# Nanobody mutations against an SIS domain-containing protein

The target is an SIS domain-containing protein from the Terrabacteria group.

Target sequence: MAAGLALVAAYRAGGKLLIFGNGGSAADSQHIAAEFVGRFYLERRALPAMALNVNSSAVTAIGNDLGFDVVFARQLEAFGRVGDVAMGLSTSGDSANVVAGLRRARESGLVTVALVGASGGRMAAYADHLVTIPSTDTPRIQETHILLGHIWSEMVEVALFGTPTW

Starting nanobody (VHH), numbered sequentially along the chain: QVQLVESGGGLVQAGGSLRLSCTASGYTVSTAINAWYRQAPGKERELVAAILSTGRALYADSVKGRFTISRDNTKNTVSLQMDSLKPEDTAVYYCNALASDEGSIGVYEFWGQGTQVTVSS

This is the structural model for those sequences.
């Protein structure tokens, strides 16, 4: 659970989660971010998390003016701070804008987490934590990604706000 | 009993150097995230540097290029080399470790008691 530990560390340090992907992975990104900003199981303070697909004005402006390959990287440049977590989701591991986002995040001192399918693809080179799912079937991969998102939401809540368990 | 024991703090003139050391006992840090935090009077505790289990180091912008975090897994020791010190680096420095059990959502967090670093003009 190294990826979950990285999230706990980021929130302990006053950092945030920046999470991104395309299509169904964009929806997963929003869902996971909501668990931290809202709540999961516990009543607690909001935790900062942002999905980078949600500001459609920023997405379209960056895509139009700079190219869609850098739509997430540009936002990571603007919002990322050392110790934040950048989490990229791609079932193939090869989505160009997710690869570019993780590369930029790593260069800027963010901790990088990559959620992929059976292969790390190009994302593997830029991941501090590579999370592989042993499947080539996109729906099964995405279902597992959201399952992991819920597990990490619980882990973070327990670590930051819960009573330690043995 | 898990303990983090800091050493190496003290008084130094601006431009000088100090090396902080933190030795862990009671657990193996090989899968942990290790960090140094600092807290100046009247300010919130802030991250200074962290080292991931992979050995990758991260630094706050205010110390990048001047401070170096390192880890010796055989001695269970984390160090912070602080060069080109400035008066604004004056703070209590805390060693921190985050570790988790394999196959569990549990997280263990450990803090040292802090060591004072004072940088005079």

All structures and outcomes here are computed predictions, not laboratory measurements.

## CDR2 beside the target's Val111 and Asp128

Round 1 makes L52N, which ranks far worse than the starting design. In CDR2, the binder's Leu52 lies against Val111, on a strand of the target, and Asp128, in a target loop. With asparagine there, the nanobody cannot be placed reliably. The two side chains are similar in size, so the likely problem is a polar amide replacing the hydrocarbon that covers the valine.

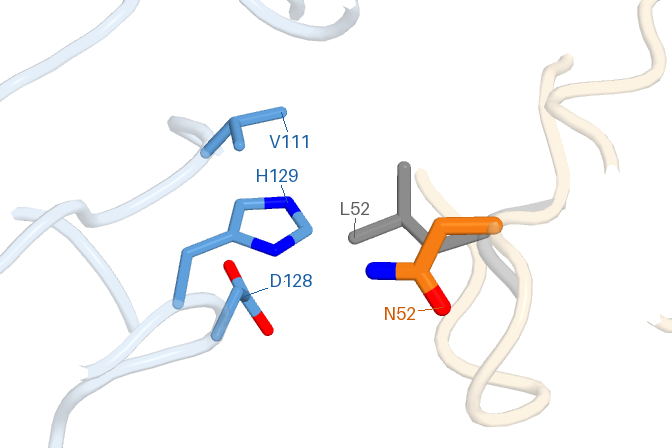
L52N laid onto the earlier design's pose, with the old side chain in gray, the new one in orange and target Val111, Asp128 and His129 in blue. The close-ups each come from a single predicted structure, whose polar contacts are dashed; only those that persist from model to model count as bonds in the text.

## CDR3 along the target's helices

In round 2, L98V leaves computed binding about the same. The binder's Leu98 rests on a nonpolar helical patch formed by target Leu5, Val8 and Ala9, and the shorter valine reaches the same residues. Binder Ile33 gains contact with target Ala6, and binder Trp111 with target Arg12, without a net benefit. The starting sequence remains the working design.

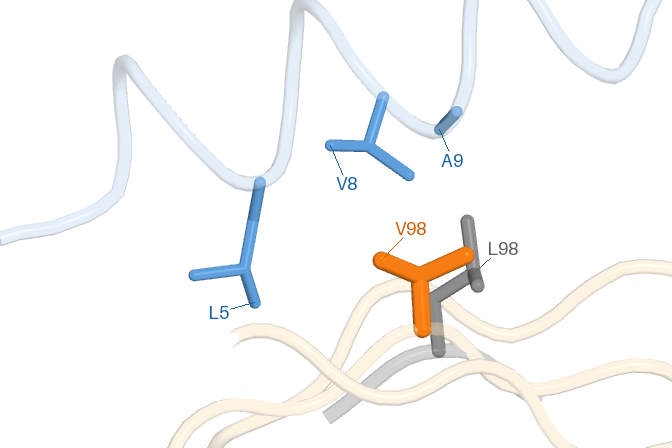
L98V with target Leu5, Val8 and Ala9.

S104I, in round 3, also ranks level with the working design. The binder's Ser104 only grazes target Met1, whereas isoleucine settles against target Ile151. This pairing of nonpolar side chains is chemically reasonable but apparently adds little, and the mutation is not kept.

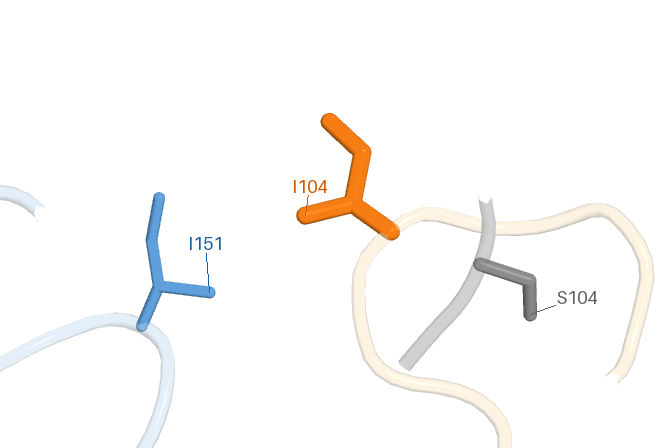
S104I with target Ile151.

Round 4 tries E109Y, and predicted affinity falls sharply. The binder's Glu109 lies along the target's helical Arg12 and forms a salt bridge with it, while the tyrosine variant has no dependable binding position. A neutral, bulky ring cannot supply that charge pairing, which probably accounts for the loss.

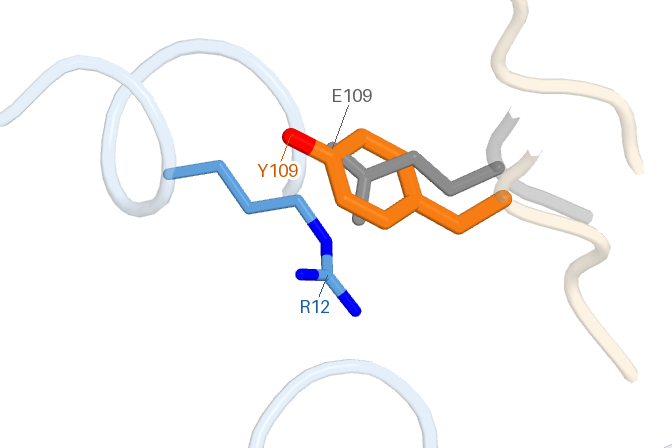
E109Y with target Arg12.

## CDR2 at the target's loops, CDR3 near its Met155

The double mutation L52E/R56K in round 5 is predicted to destabilize the complex severely. The binder's Arg56 forms a salt bridge with target Asp128, hydrogen-bonds to the backbone of target Arg106 and Leu110, and lies against Arg106 despite their like charges. The variant cannot be positioned with confidence. Lysine keeps the charge but lacks arginine's broad hydrogen-bonding group, and Glu52 would bring a negative charge close to target Asp128. Either could be responsible.

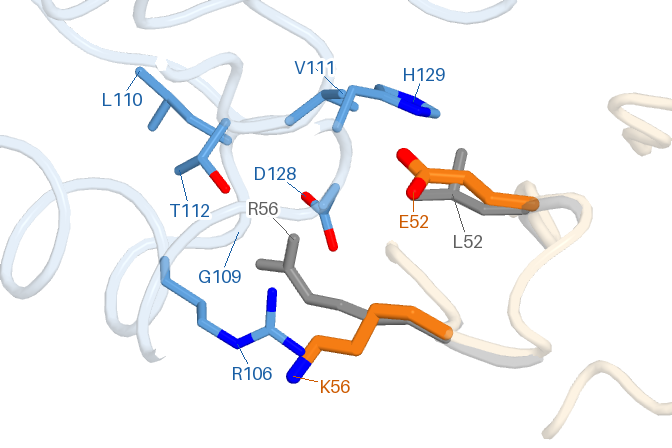
L52E/R56K laid onto the earlier design's pose, with target residues including Arg106, Leu110, Val111 and Asp128.

With I105F in round 6, the ranking hardly moves. Ile105 of CDR3 contacts target Glu154 and Met155; phenylalanine keeps the methionine and exchanges Glu154 for Ile151. The larger side chain seems to relocate the contact without improving it, so isoleucine stays.

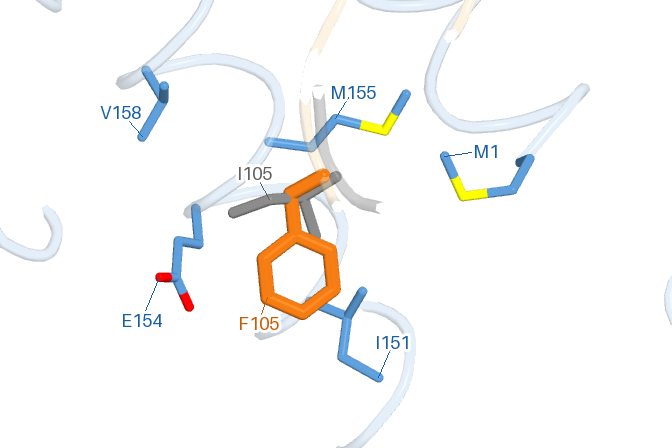
I105F with target Met1, Ile151, Glu154, Met155 and Val158.

Round 7 combines T54I/R56I/L98I and ranks far worse. In the working design, binder Thr54 sits at the edge of target Asp128, Arg56 pairs with that aspartate, and Leu98 covers the target's Leu5, Val8 and Ala9. No reliable arrangement emerges for the variant. Losing the arginine's salt bridge and backbone hydrogen bonds is a plausible cause, although the mutations are not tested separately.

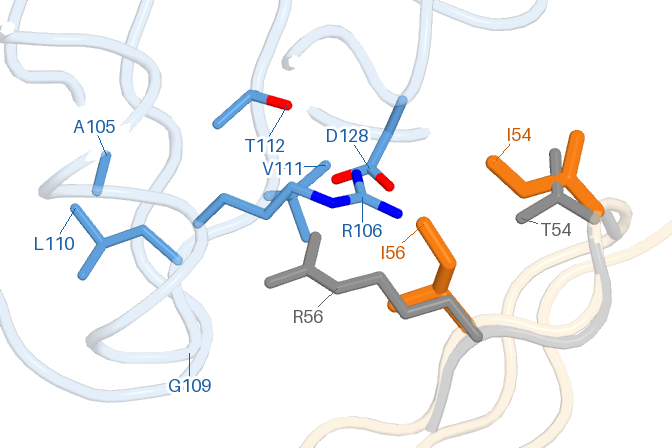
T54I and R56I laid onto the earlier design's pose, with target residues including Arg106, Leu110 and Asp128.

## The margins near target Val158 and Val82

In round 8, G106I raises computed binding. Gly106 of CDR3 has no consistent contact with the target, and isoleucine just reaches the target's helical Val158. So light a touch explains little, though the branched side chain may also restrict a loop that glycine leaves flexible. G106I enters the working design.

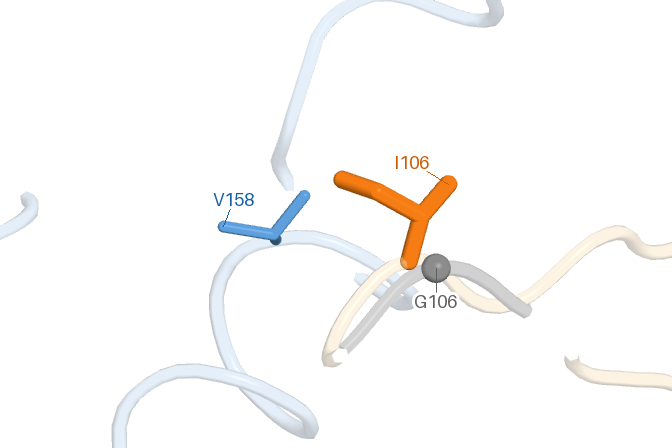
G106I with target Val158.

L58Y, tested on that background in round 9, is expected to hurt badly. Leu58 of CDR2 skims target Val82, Gly83, Gly109 and Val111, and with tyrosine the nanobody's placement becomes uncertain. This mostly loop-built surface may have no room for a rigid ring with a polar tip, even though leucine touches it only lightly.

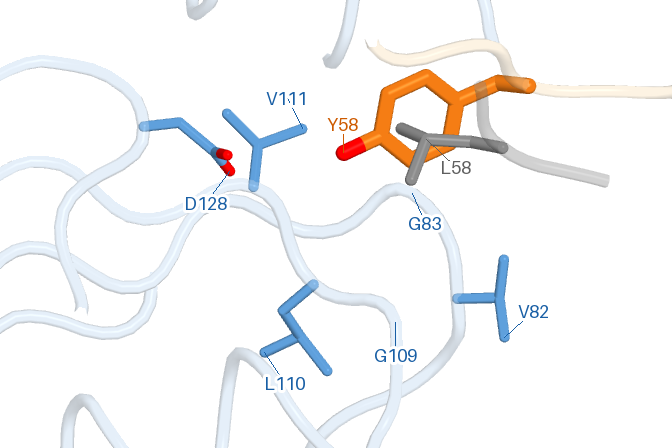
L58Y with target residues including Val82, Gly83, Gly109 and Val111.

Round 10 changes the neighboring residue with Y59I, and the design ranks better. Tyrosine and isoleucine both make only marginal contact with target Val82, so the contacts do not explain the gain. The working design now carries Y59I/G106I.

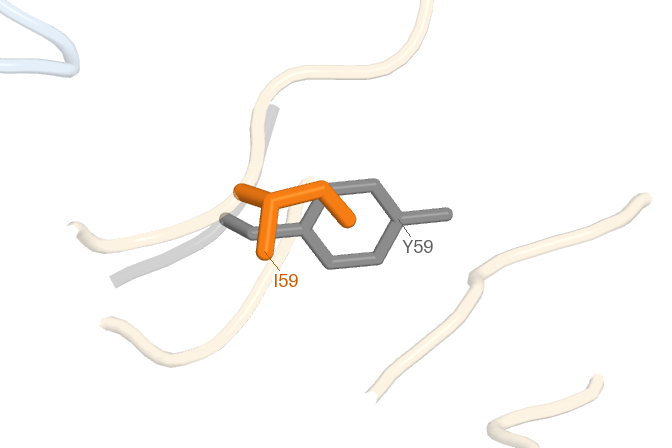
Y59I, with no target residue close enough to be drawn.

## CDR3 at target Met155 and Arg12

Round 11 repeats I105F in the updated design, and predicted affinity is essentially unchanged. Where isoleucine meets target Glu154 and Met155, phenylalanine meets Met1, Ile151 and Met155. Meanwhile the binder's Val107 loses its own contact with target Met155, so gains and losses may cancel. The mutation is set aside again.

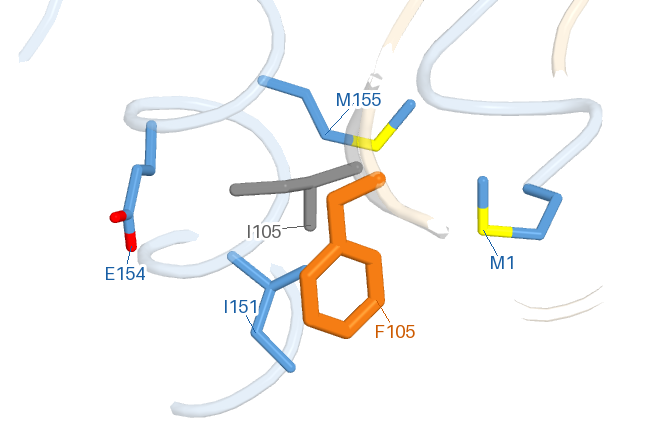
I105F with target Met1, Ile151, Glu154 and Met155.

With E109D in round 12, computed binding goes down. Aspartate preserves the salt bridge to target Arg12 but, being one methylene shorter than glutamate, no longer lies along that residue. Charge alone therefore seems insufficient: the binder appears to need glutamate's reach as well, and Glu109 is retained.

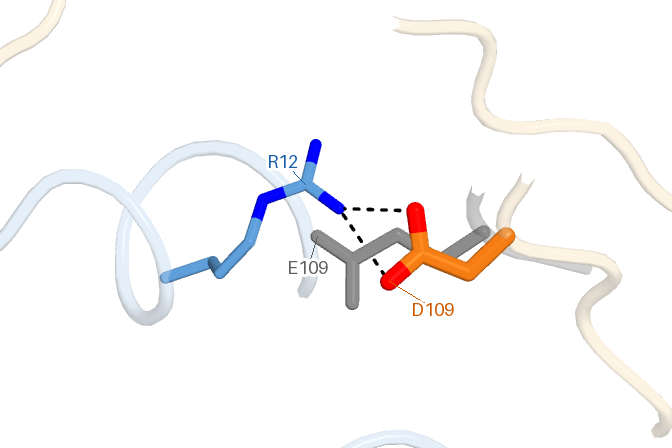
E109D with target Arg12.

## CDR2 between target Arg106 and Asp128

R56H, alone in round 13, is predicted to destabilize the complex greatly. Histidine hydrogen-bonds to the backbone of target Gly109 and touches Val111, but gives up the salt bridge to Asp128 and the backbone bonds to Arg106 and Leu110. The whole nanobody shifts. Binder Tyr37 and Leu47 now engage target Arg12 and binder Leu58 reaches Ala9, while Tyr37, Leu52 and Leu98 lose target Ala13, Asp128 and Leu5, respectively. The long, charged arginine thus appears to set the binder's position on the target.

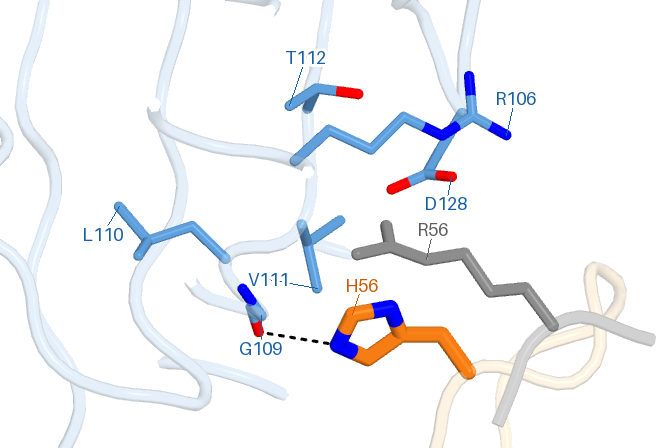
R56H with target residues including Arg106, Gly109, Leu110, Val111 and Asp128.

Round 14 introduces L52Q/R56V, which ranks far below the working design. The variant yields no trustworthy model of the complex. Glutamine puts a polar group where leucine covers target Val111, and valine cannot reproduce arginine's bonds to target Asp128 and the nearby backbone. Both changes resemble earlier losses, but their shares of this one are unknown.

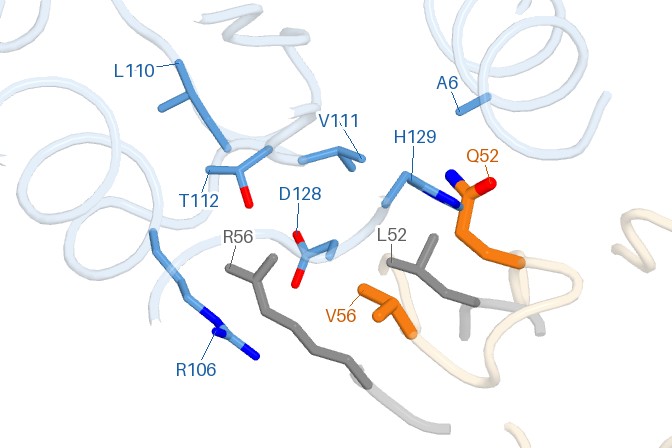
L52Q/R56V with target residues including Arg106, Leu110, Val111 and Asp128.

## Around target Leu5 and Arg12

In round 15, I59Y/L98V/S100D lowers predicted affinity steeply. The restored Tyr59 still brushes target Val82, Val98 keeps target Leu5, Val8 and Ala9, and binder Ile33 gains Ala6. In CDR3, Ser100 lightly touches target Met1, Leu5 and Met155, whereas aspartate presses against Leu5. Since L98V alone is neutral in round 2, suspicion falls on undoing Y59I and on placing a charge against a nonpolar residue, though neither is isolated here.

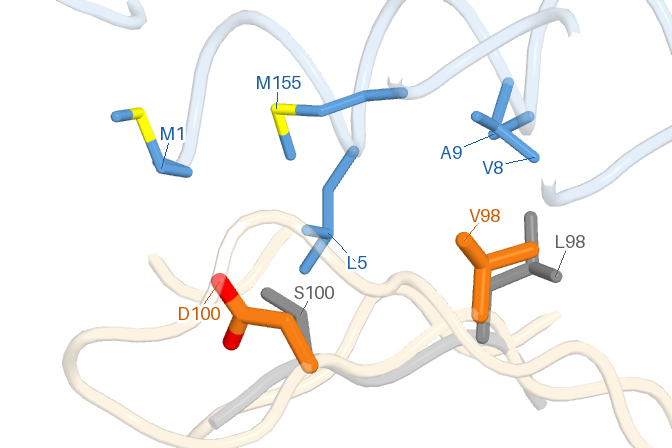
L98V and S100D with target Met1, Leu5, Val8, Ala9 and Met155.

Round 16 returns to E109Y, now alongside Y59I/G106I, and it again ranks far worse. This time the contacts can be modelled: tyrosine lies against target Arg12 and Ala159 and hydrogen-bonds to the Ala159 backbone. The salt bridge is gone, and the new contacts apparently cannot make up for it.

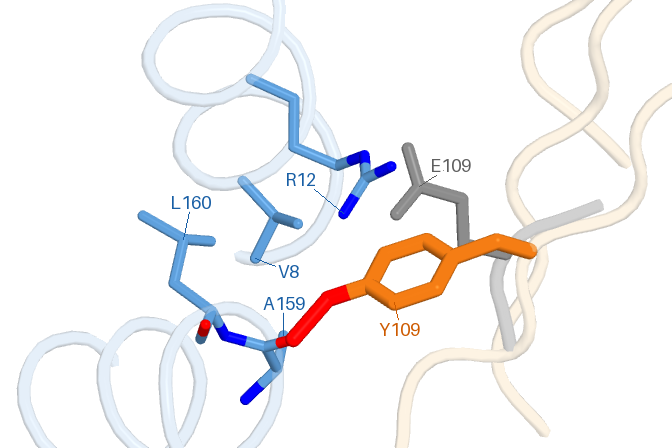
E109Y with target Val8, Arg12, Ala159 and Leu160.

## CDR2 and CDR3 across the target's loops, strands and helices

T54N/L58I, in round 17, is expected to help. The binder's Thr54 scarcely reaches target Asp128, whereas asparagine hydrogen-bonds to it. Binder position 58 moves from leucine's contact with target Gly109 to isoleucine's with Val82 and Val111. An amide suits the carboxylate and a branched hydrocarbon suits the valines, so either or both may contribute. Both join the working design.

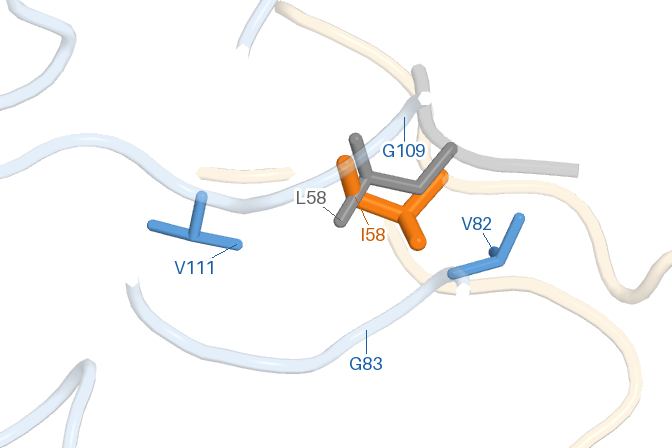
L58I with target Val82, Gly83, Gly109 and Val111.

Round 18 adds S53T/L98V/I105G, and computed binding goes up. In CDR2, Ser53 grazes target His129, and threonine extends this faint contact to Ala2 and Leu5. Leu98 at this stage touches only target Val8 and Ala9, while valine also recovers Leu5. Gly105 trades isoleucine's contact with target Glu154 and Met155 for a slight touch of Met1 and Met155, and the binder's framework Tyr37 gains a hydrogen bond to the target's Ala13 backbone. The combination may seat the nanobody better on the helical surface, but no single mutation can be credited. All three are kept.

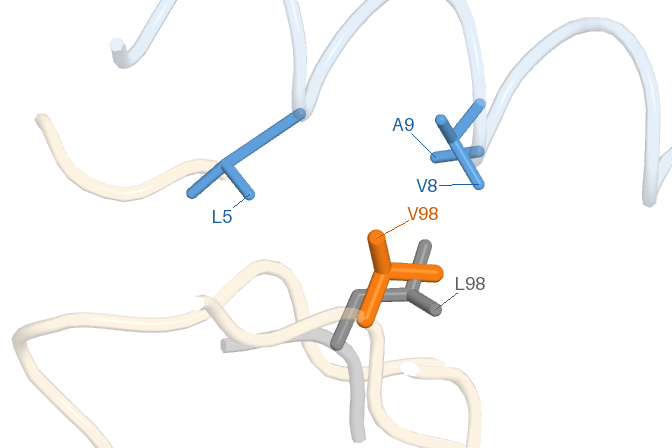
L98V with target Leu5, Val8 and Ala9.

## The interface as a whole

The best design is the product of round 18, carrying S53T/T54N/L58I/Y59I/L98V/I105G/G106I. It ranks far better than the starting nanobody, and its interface is predicted with confidence.

Final sequence: QVQLVESGGGLVQAGGSLRLSCTASGYTVSTAINAWYRQAPGKERELVAAILTNGRAIIADSVKGRFTISRDNTKNTVSLQMDSLKPEDTAVYYCNAVASDEGSGIVYEFWGQGTQVTVSS

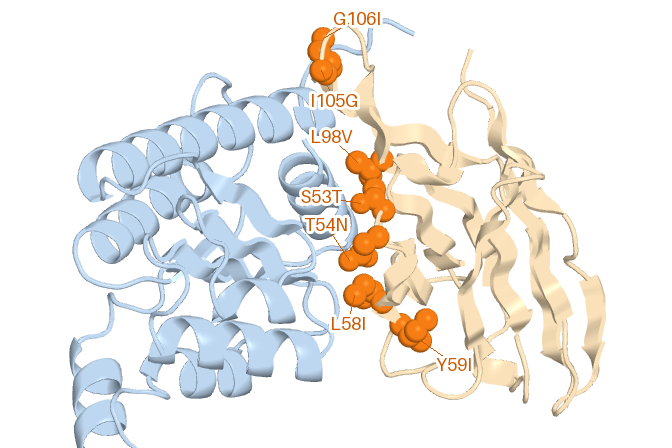
The whole final complex, with the target in pale blue, the binder in pale orange and the side chains that differ from the start as orange spheres.

The predictions favor a binder that covers the target's nonpolar helical surface and pairs with the charges of its Asp128 and Arg12. Binder Ile33, Val98 and Val107 provide aliphatic cover around target Leu5, Val8 and Ala9, with leucine also accepted at position 98. From the framework, Tyr37 and Leu47 meet target Ala13, and Trp111 meets Arg12. The preferred charged partners are arginine at binder position 56, which engages Asp128 and the target backbone, and glutamate at 109, which is long enough both to pair with Arg12 and to lie along it.

Elsewhere in CDR2, the predictions favor leucine at 52 and an aliphatic residue at 58, both near target Val111. Asn54, a hydrogen-bond donor to target Asp128, is favored together with Ile58. Isoleucines at binder positions 59 and 106 are expected to help despite minimal contact, whereas extra bulk at 104 or 105 brings no computed gain. The changes to avoid are polar residues at 52, replacement of Arg56, tyrosine at 58, shortening or neutralizing Glu109 and, less certainly, a negative charge at 100 beside the target's Leu5.